# Designing a nanobody against an archaeal acylphosphatase

Target, acylphosphatase from Archaeoglobales: MRVEVYVEGVVQGVGFRYFTQRIAKEIGIKGFVKNLADGRVYIVADGDEEQLDKFLSYIKKGSRSSIVRRVEVREIEESEKFENFNIRF

Starting nanobody, numbered sequentially rather than by an antibody scheme: DVQLQASGGGSVQAGGSLRLSCVASQNIFNFNTLGWYRQVPGSQRERVALIQPSYIIYAGSVEGRFTISRDNAKNSIYLQMNNLKPEDSAVYYCRAANGNDYWGQGTQVTVSS

A model of the two together, with the target as the first chain:
Amino acid sequence: MRVEVYVEGVVQGVGFRYFTQRIAKEIGIKGFVKNLADGRVYIVADGDEEQLDKFLSYIKKGSRSSIVRRVEVREIEESEKFENFNIRF
Amino acid sequence: DVQLQASGGGSVQAGGSLRLSCVASQNIFNFNTLGWYRQVPGSQRERVALIQPSYIIYAGSVEGRFTISRDNAKNSIYLQMNNLKPEDSAVYYCRAANGNDYWGQGTQVTVSS
């Protein structure tokens, strides 16, 4: 299952993408995370239902320096194969 | 030992609405995963909407039109379907899971143009 995730809050410039990558690698989530021009963080995450639930529980808590106000999740089609979880710029 | 009974399907014109219901034989509070899926003959069953502890997701094709919900007191899972399109025509199956998967028998939705 692949989802796209939009994270709103104080989530740029606070180590949130690094936090996201670490959690994804620990759980086994593939995909990427990037900052958006509007101040949101965008995540594509590929995993099973349990992996994604655990991953998103961490994303909602956020990193120590971040404030996560809103998380939107949408399922998307698998068009790109991911073998790791990368930070994209 | 968990039984799910789906209902609420029917025939409707494009742009119409339907509300699907799924009643469980046991307390749905005990399930981590609740969902609605649909299948057109000859195709794989596809995920329409899913409730997990940390998130609710929708298929991109139904986002903004469909709403999944639960009522623990009635042991029921619902799918409110608005602005229905012919492409939404399928058999709709409810799902509950907690390490084992349980499926409803399906309810037919037919949307005519």
């Amino acid at each position: 299952m692949r989802v796209e995730v939009y994270v709103e809050g104080v989530v740029q410039g606070v180590g949130f993408r690094y936090f996201t990558q670490r959690i994804a690698k620990e759980i086994g989530i593939k995909g990427f995370v990037k900052n958006l021009a509007d101040g949101r963080v965008y995540i594509v995450a590929d995993g099973d239902e349990e992996q994604l639930d655990k991953f998103l529980s961490y994303i909602k808590k956020g990193s120590r320096s971040s404030i996560v106000r809103r998380v939107e999740v949408r399922e998307i089609e698998e068009s790109e194969k991911f073998e790791n979880f990368n930070i994209r710029f | 030992d968990v039984q799910l009974q789906a209902s609420g399907g029917g025939s409707v014109q494009a742009g119409g609405s339907l509300r699907l219901s799924c009643v469980a034989s046991q307390n749905i509070f005990n399930f981590n995963t609740l969902g609605w899926y649909r299948q057109v003959p000859g195709s794989q069953r596809e995920r329409v909407a899913l409730i997990q502890p940390s998130y609710i997701i929708y298929a991109g094709s139904v986002e903004g039109r469909f709403t999944i919900s639960r009522d623990n007191a009635k042991n029921s899972i619902y799918l409110q379907m608005n602005n229905l399109k012919p492409e939404d025509s399928a058999v709709y199956y409810c799902r509950a899971a907690n390490g084992n998967d349980y499926w409803g028998q399906g309810t037919q939705v037919t949307v005519s143009s």

All structures and binding effects here were computed, and none has been tested at the bench.

## CDR2 and the target helix

Trial 1 made the changes Q52A and S54A in CDR2. Relative to the starting design, the pair was predicted to bind far better. Binder Q52 had hydrogen bonded to the backbone of target E49, whereas A52 rested against target D53 and binder Y55 took up a bond to that backbone. A54 gave up the serine's extra hydrogen bonds to target D53, but kept its backbone bonds to D53 and K60 and its fit against D53, L56 and S57. Small side chains may have let the loop seat better, though neither change can be credited alone. Both were carried forward.

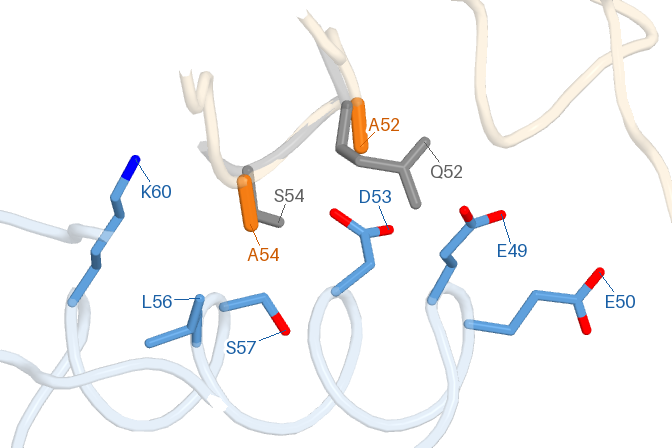
Q52A and S54A beside target E49, D53, L56, S57 and K60, with old side chains gray, new ones orange and target residues blue. These views use one predicted model apiece and draw its polar contacts as dashes; the description keeps to bonds found in a majority of the models.

Trial 2 tried Y55G in CDR2. What it produced was much weaker predicted binding. The tyrosine had lain against target M1, L52, D53 and L56 while bonding to the E49 backbone, and the glycine variant could not be placed reliably. Losing a ring that covered so much nonpolar surface was the likely cause, so Y55 stayed.

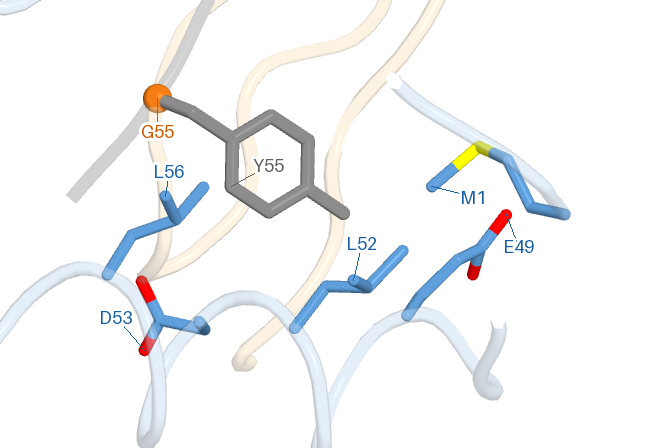
Y55G laid onto the earlier design's pose, with target M1, E49, L52, D53 and L56.

Trial 3 combined L50W and A54Y in CDR2. Versus the best design so far, this variant was modelled to bind far worse. Binder L50 had touched target M1 and E49, and A54 had sat close against the helix. With both enlarged, no dependable binding mode emerged. Crowding was plausible at either position, and neither change was kept.

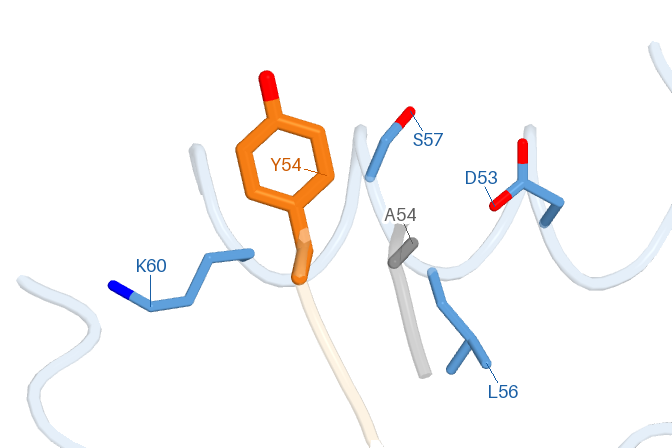
A54Y with target D53, L56, S57 and K60.

Trial 4 tested A54N, which appeared to have little effect on predicted binding. Asparagine kept the alanine's contacts and added hydrogen bonds to target D53, much as the original serine had, while binder A52 lost touch with D53. Extra bonds need not pay when the groups involved must first shed water. A modest polar residue seemed acceptable here, but A54 was retained.

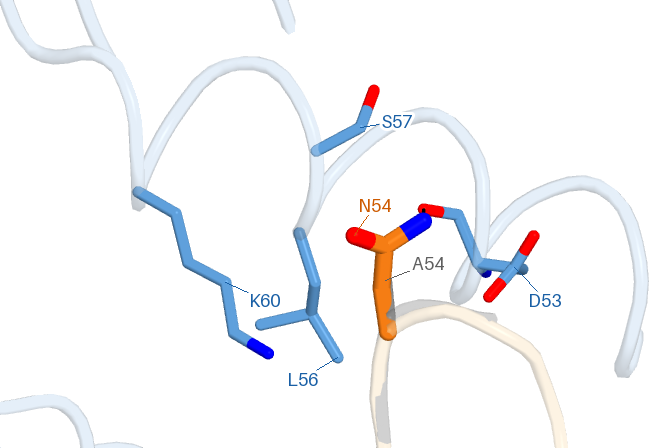
A54N with target D53, L56, S57 and K60.

## Around the target's acidic patch

Trial 5 introduced T33I in CDR1, which was expected to strengthen the complex. Threonine had only grazed target E49, whereas isoleucine lay against both E49 and E50, and binder Y55 also reached target V73. Glutamate has a nonpolar stem beneath its charged tip, and the larger hydrophobic side chain probably made use of it. This became the best design so far.

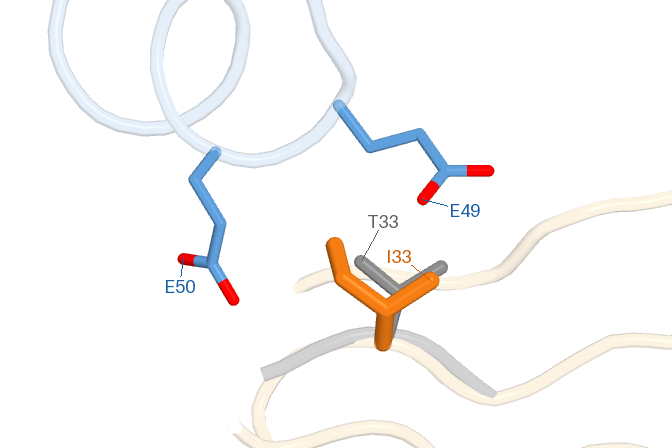
T33I with target E49 and E50.

Trial 6 tried P53R in CDR2. Relative to the best design so far, it was predicted to bind worse. Proline had nestled against target D53. Arginine made a backbone hydrogen bond to that residue but no salt bridge, although binder R47 gained one with target E49. The proline's close fit and rigidity were probably worth more than these gains, and it stayed.

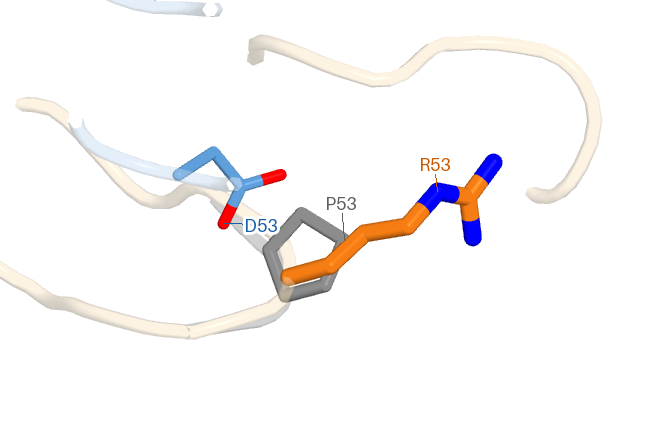
P53R with target D53.

Trial 7 made the CDR1 change I28L, and the result was essentially unaltered predicted binding. Neither side chain had lasting contact with the target. Binder Y55 lost its contact with target V73 at no evident cost, suggesting that this contact mattered little. I28 was retained.

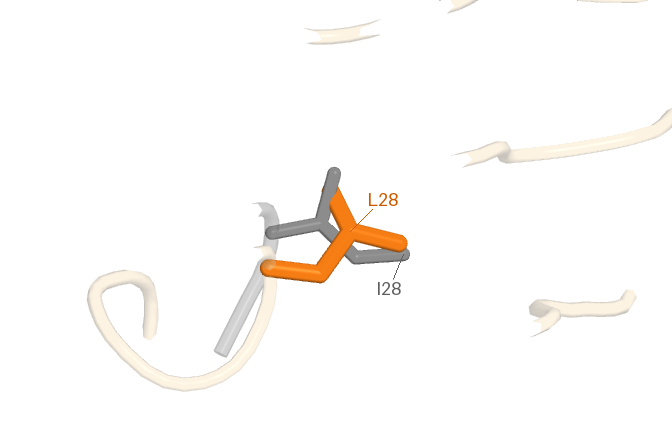
I28L, with no target residue near enough to draw.

Trial 8 paired P53R with R95L in CDR3. Versus the best design so far, the pair was computed to bind far worse. R53 behaved as before, while L95 left the interface, removing the arginine's salt bridge to target E49. New links from binder R47 to target E49 and from the binder G99 backbone to target E50 did not compensate. Since P53R alone had cost less, the R95 salt bridge probably mattered. Both changes were dropped.

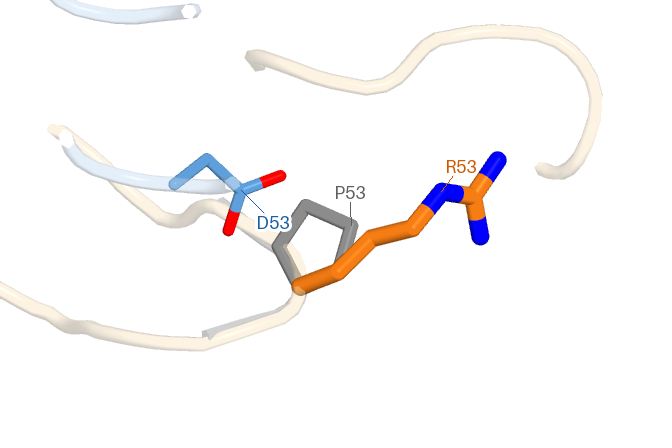
P53R with target D53.

## The CDR2 turn and its flanks

Trial 9 tested A54Y alone, and it appeared to impair predicted binding severely. Of the alanine's partners on the target, tyrosine touched only S57, and the backbone bonds to D53 and K60 were gone. Binder A52 also came away from target D53. The ring was probably too bulky to let the backbone approach the helix, which could by itself account for trial 3. A54 stayed.

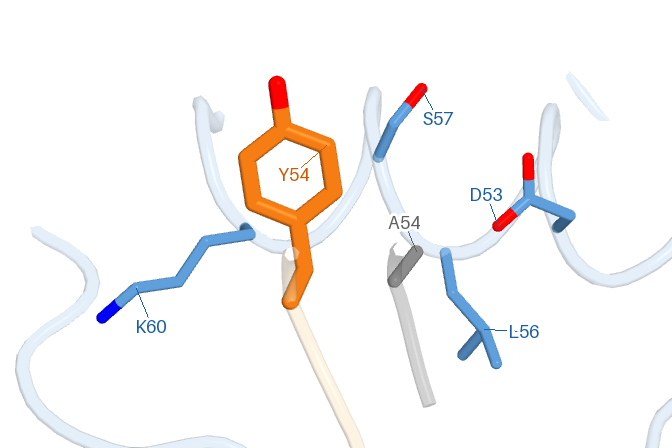
A54Y with target D53, L56, S57 and K60.

Trial 10 combined A52H and P53Y, which were expected to weaken the complex greatly. The binder's alanine and proline had both pressed against target D53, and with aromatic rings in their place the model found no convincing arrangement. Lack of room was a reasonable explanation, though the two effects could not be separated. Neither was kept.

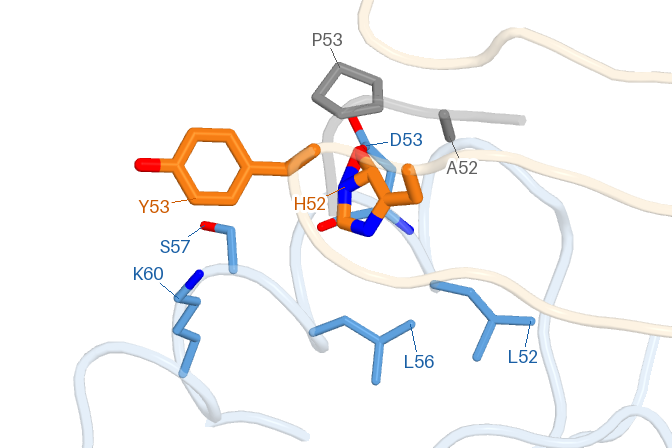
A52H and P53Y with target L52, D53, L56, S57 and K60.

Trial 11 made the CDR2 changes L50P and I57T. Relative to the best design so far, they were predicted to bind far worse. Binder L50 had contacted target M1 and E49, and binder I57 had contacted M1 and E75. The variant's placement was uncertain. Proline may have distorted the binder's strand, and threonine offered less nonpolar surface, so either could have contributed. Both were discarded.

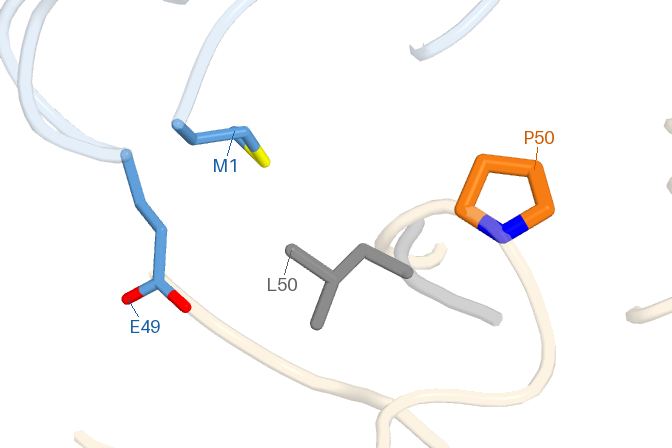
L50P laid onto the earlier design's pose, with target M1 and E49.

Trial 12 tried I56Y in CDR2, which produced much weaker predicted binding. Both residues merely brushed target V73. Elsewhere, binder L50 lost contact with target M1 and binder R47 gained a salt bridge to target E49. These shifts did not readily explain so large a loss, and an effect on loop shape is only a guess. I56 stayed.

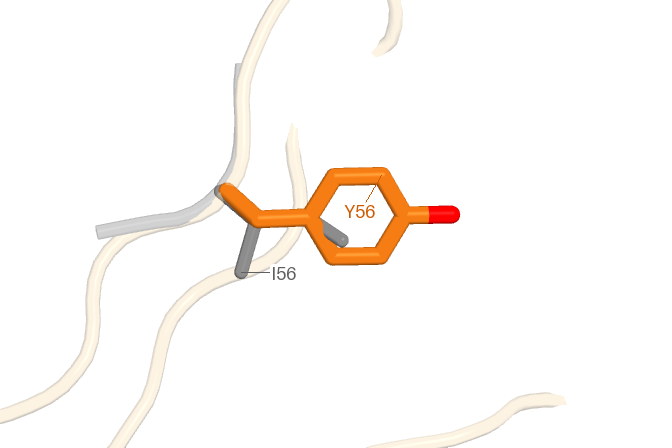
I56Y, with no target residue near enough to draw.

## The target's strands and the adjoining helix face

Trial 13 paired F29S in CDR1 with I57V. Versus the best design so far, the variant was modelled to bind about equally well. Binder position 29 had no persistent target contact either way. Valine kept the isoleucine's contact with target E75 and traded M1 for R74, so a slightly smaller branched residue seemed to fit. Neither change was carried forward.

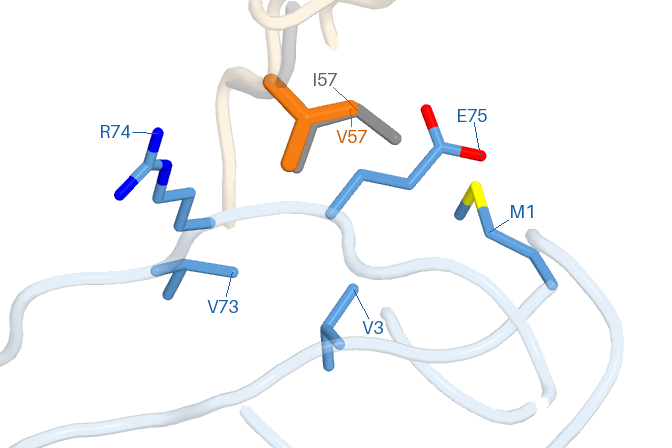
I57V with target M1, V3, V73, R74 and E75.

Trial 14 tested I57H, which appeared to impair predicted binding sharply. Isoleucine had lain against target M1 and E75, while the histidine variant had no trustworthy placement. Given that valine had been tolerated, this spot probably suited a compact aliphatic group more than a polar ring. I57 stayed.

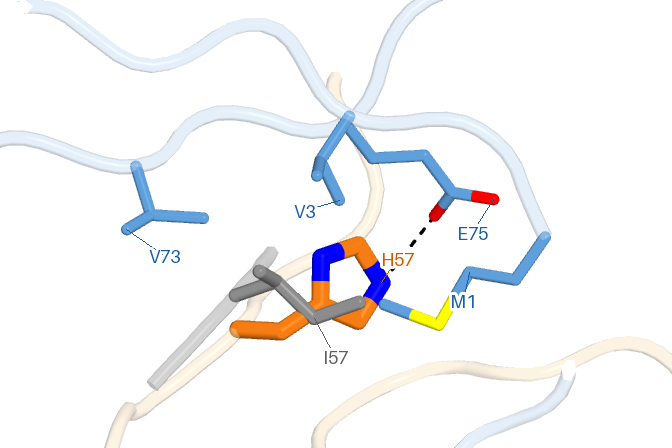
I57H with target M1, V3, V73 and E75.

Trial 15 combined L50I and A52N, which were expected to weaken the complex substantially. Binder L50 had rested on target M1 and E49, and binder A52 on D53, but the variant could not be positioned with any certainty. Branching nearer the backbone at 50 or a larger polar group at 52 might have spoiled the fit. Neither was tested alone, and both were dropped.

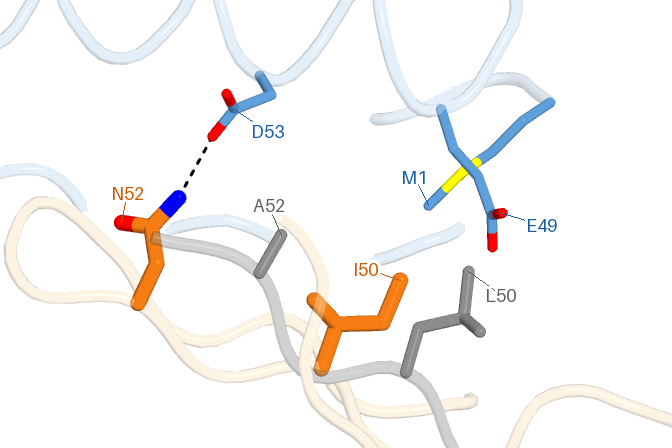
L50I and A52N with target M1, E49 and D53.

Trial 16 made the changes I33H and Y55D. Relative to the best design so far, they were predicted to bind far worse. H33 still touched target E49 and bonded to D53, but lost E50. Of the tyrosine's broad footprint, D55 kept only target V73. Binder L50 and A52 lost their contacts, while binder I57 and Y58 gained ones with target V73 and E75 respectively. Replacing the ring with a negative charge beside an acidic helix was a likely problem, consistent with trial 2, though I33H may have contributed. Neither was kept.

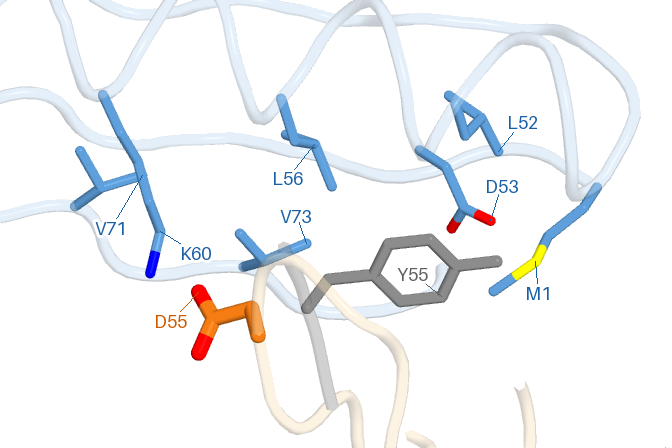
Y55D with target M1, L52, D53, L56, K60 and V73.

## The whole interface

The best design overall came from trial 5 and carried T33I, Q52A and S54A. It had a confidently modelled interface and was predicted to bind far better than the start.

Final sequence: DVQLQASGGGSVQAGGSLRLSCVASQNIFNFNILGWYRQVPGSQRERVALIAPAYIIYAGSVEGRFTISRDNAKNSIYLQMNNLKPEDSAVYYCRAANGNDYWGQGTQVTVSS

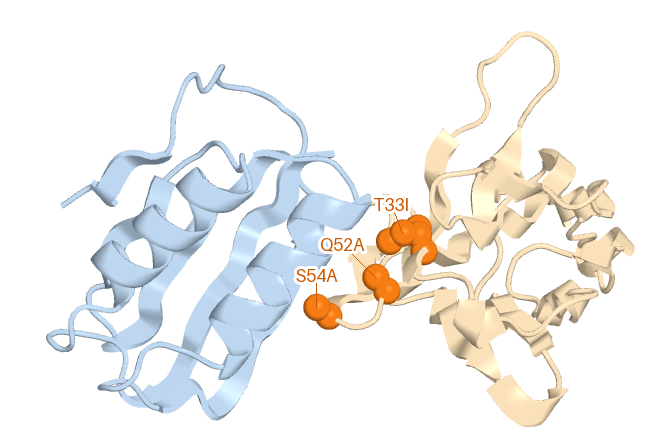
The final complex, with the target pale blue, the binder pale orange and the side chains that differ from the start as orange spheres.

The predictions favor a binder whose CDR2 sits tightly against the target helix around D53. That means a tyrosine at binder position 55 to cover target M1, L52 and L56, next to a compact turn of A52, P53 and A54. Position 54 can be alanine or asparagine, either of which lets the backbone bond to target D53 and K60.

Around that core, they favor aliphatic residues: I33 against target E49 and E50, L50 against M1 and E49, and isoleucine or valine at 57 beside E75. Binder R95 is best kept for its salt bridge to target E49. The final model also paired binder R47 with target E75, E63 with R74 and N32 with E50, though those binder positions were never varied.

The predictions argue against bulky residues in the 52–54 turn, removing the ring at 55, tyrosine at 56 and histidine at 57. Every variant that replaced L50 also fared badly, though always alongside another change. Extra hydrogen bonds or salt bridges did not by themselves improve predicted binding, and close fit seemed to count for more.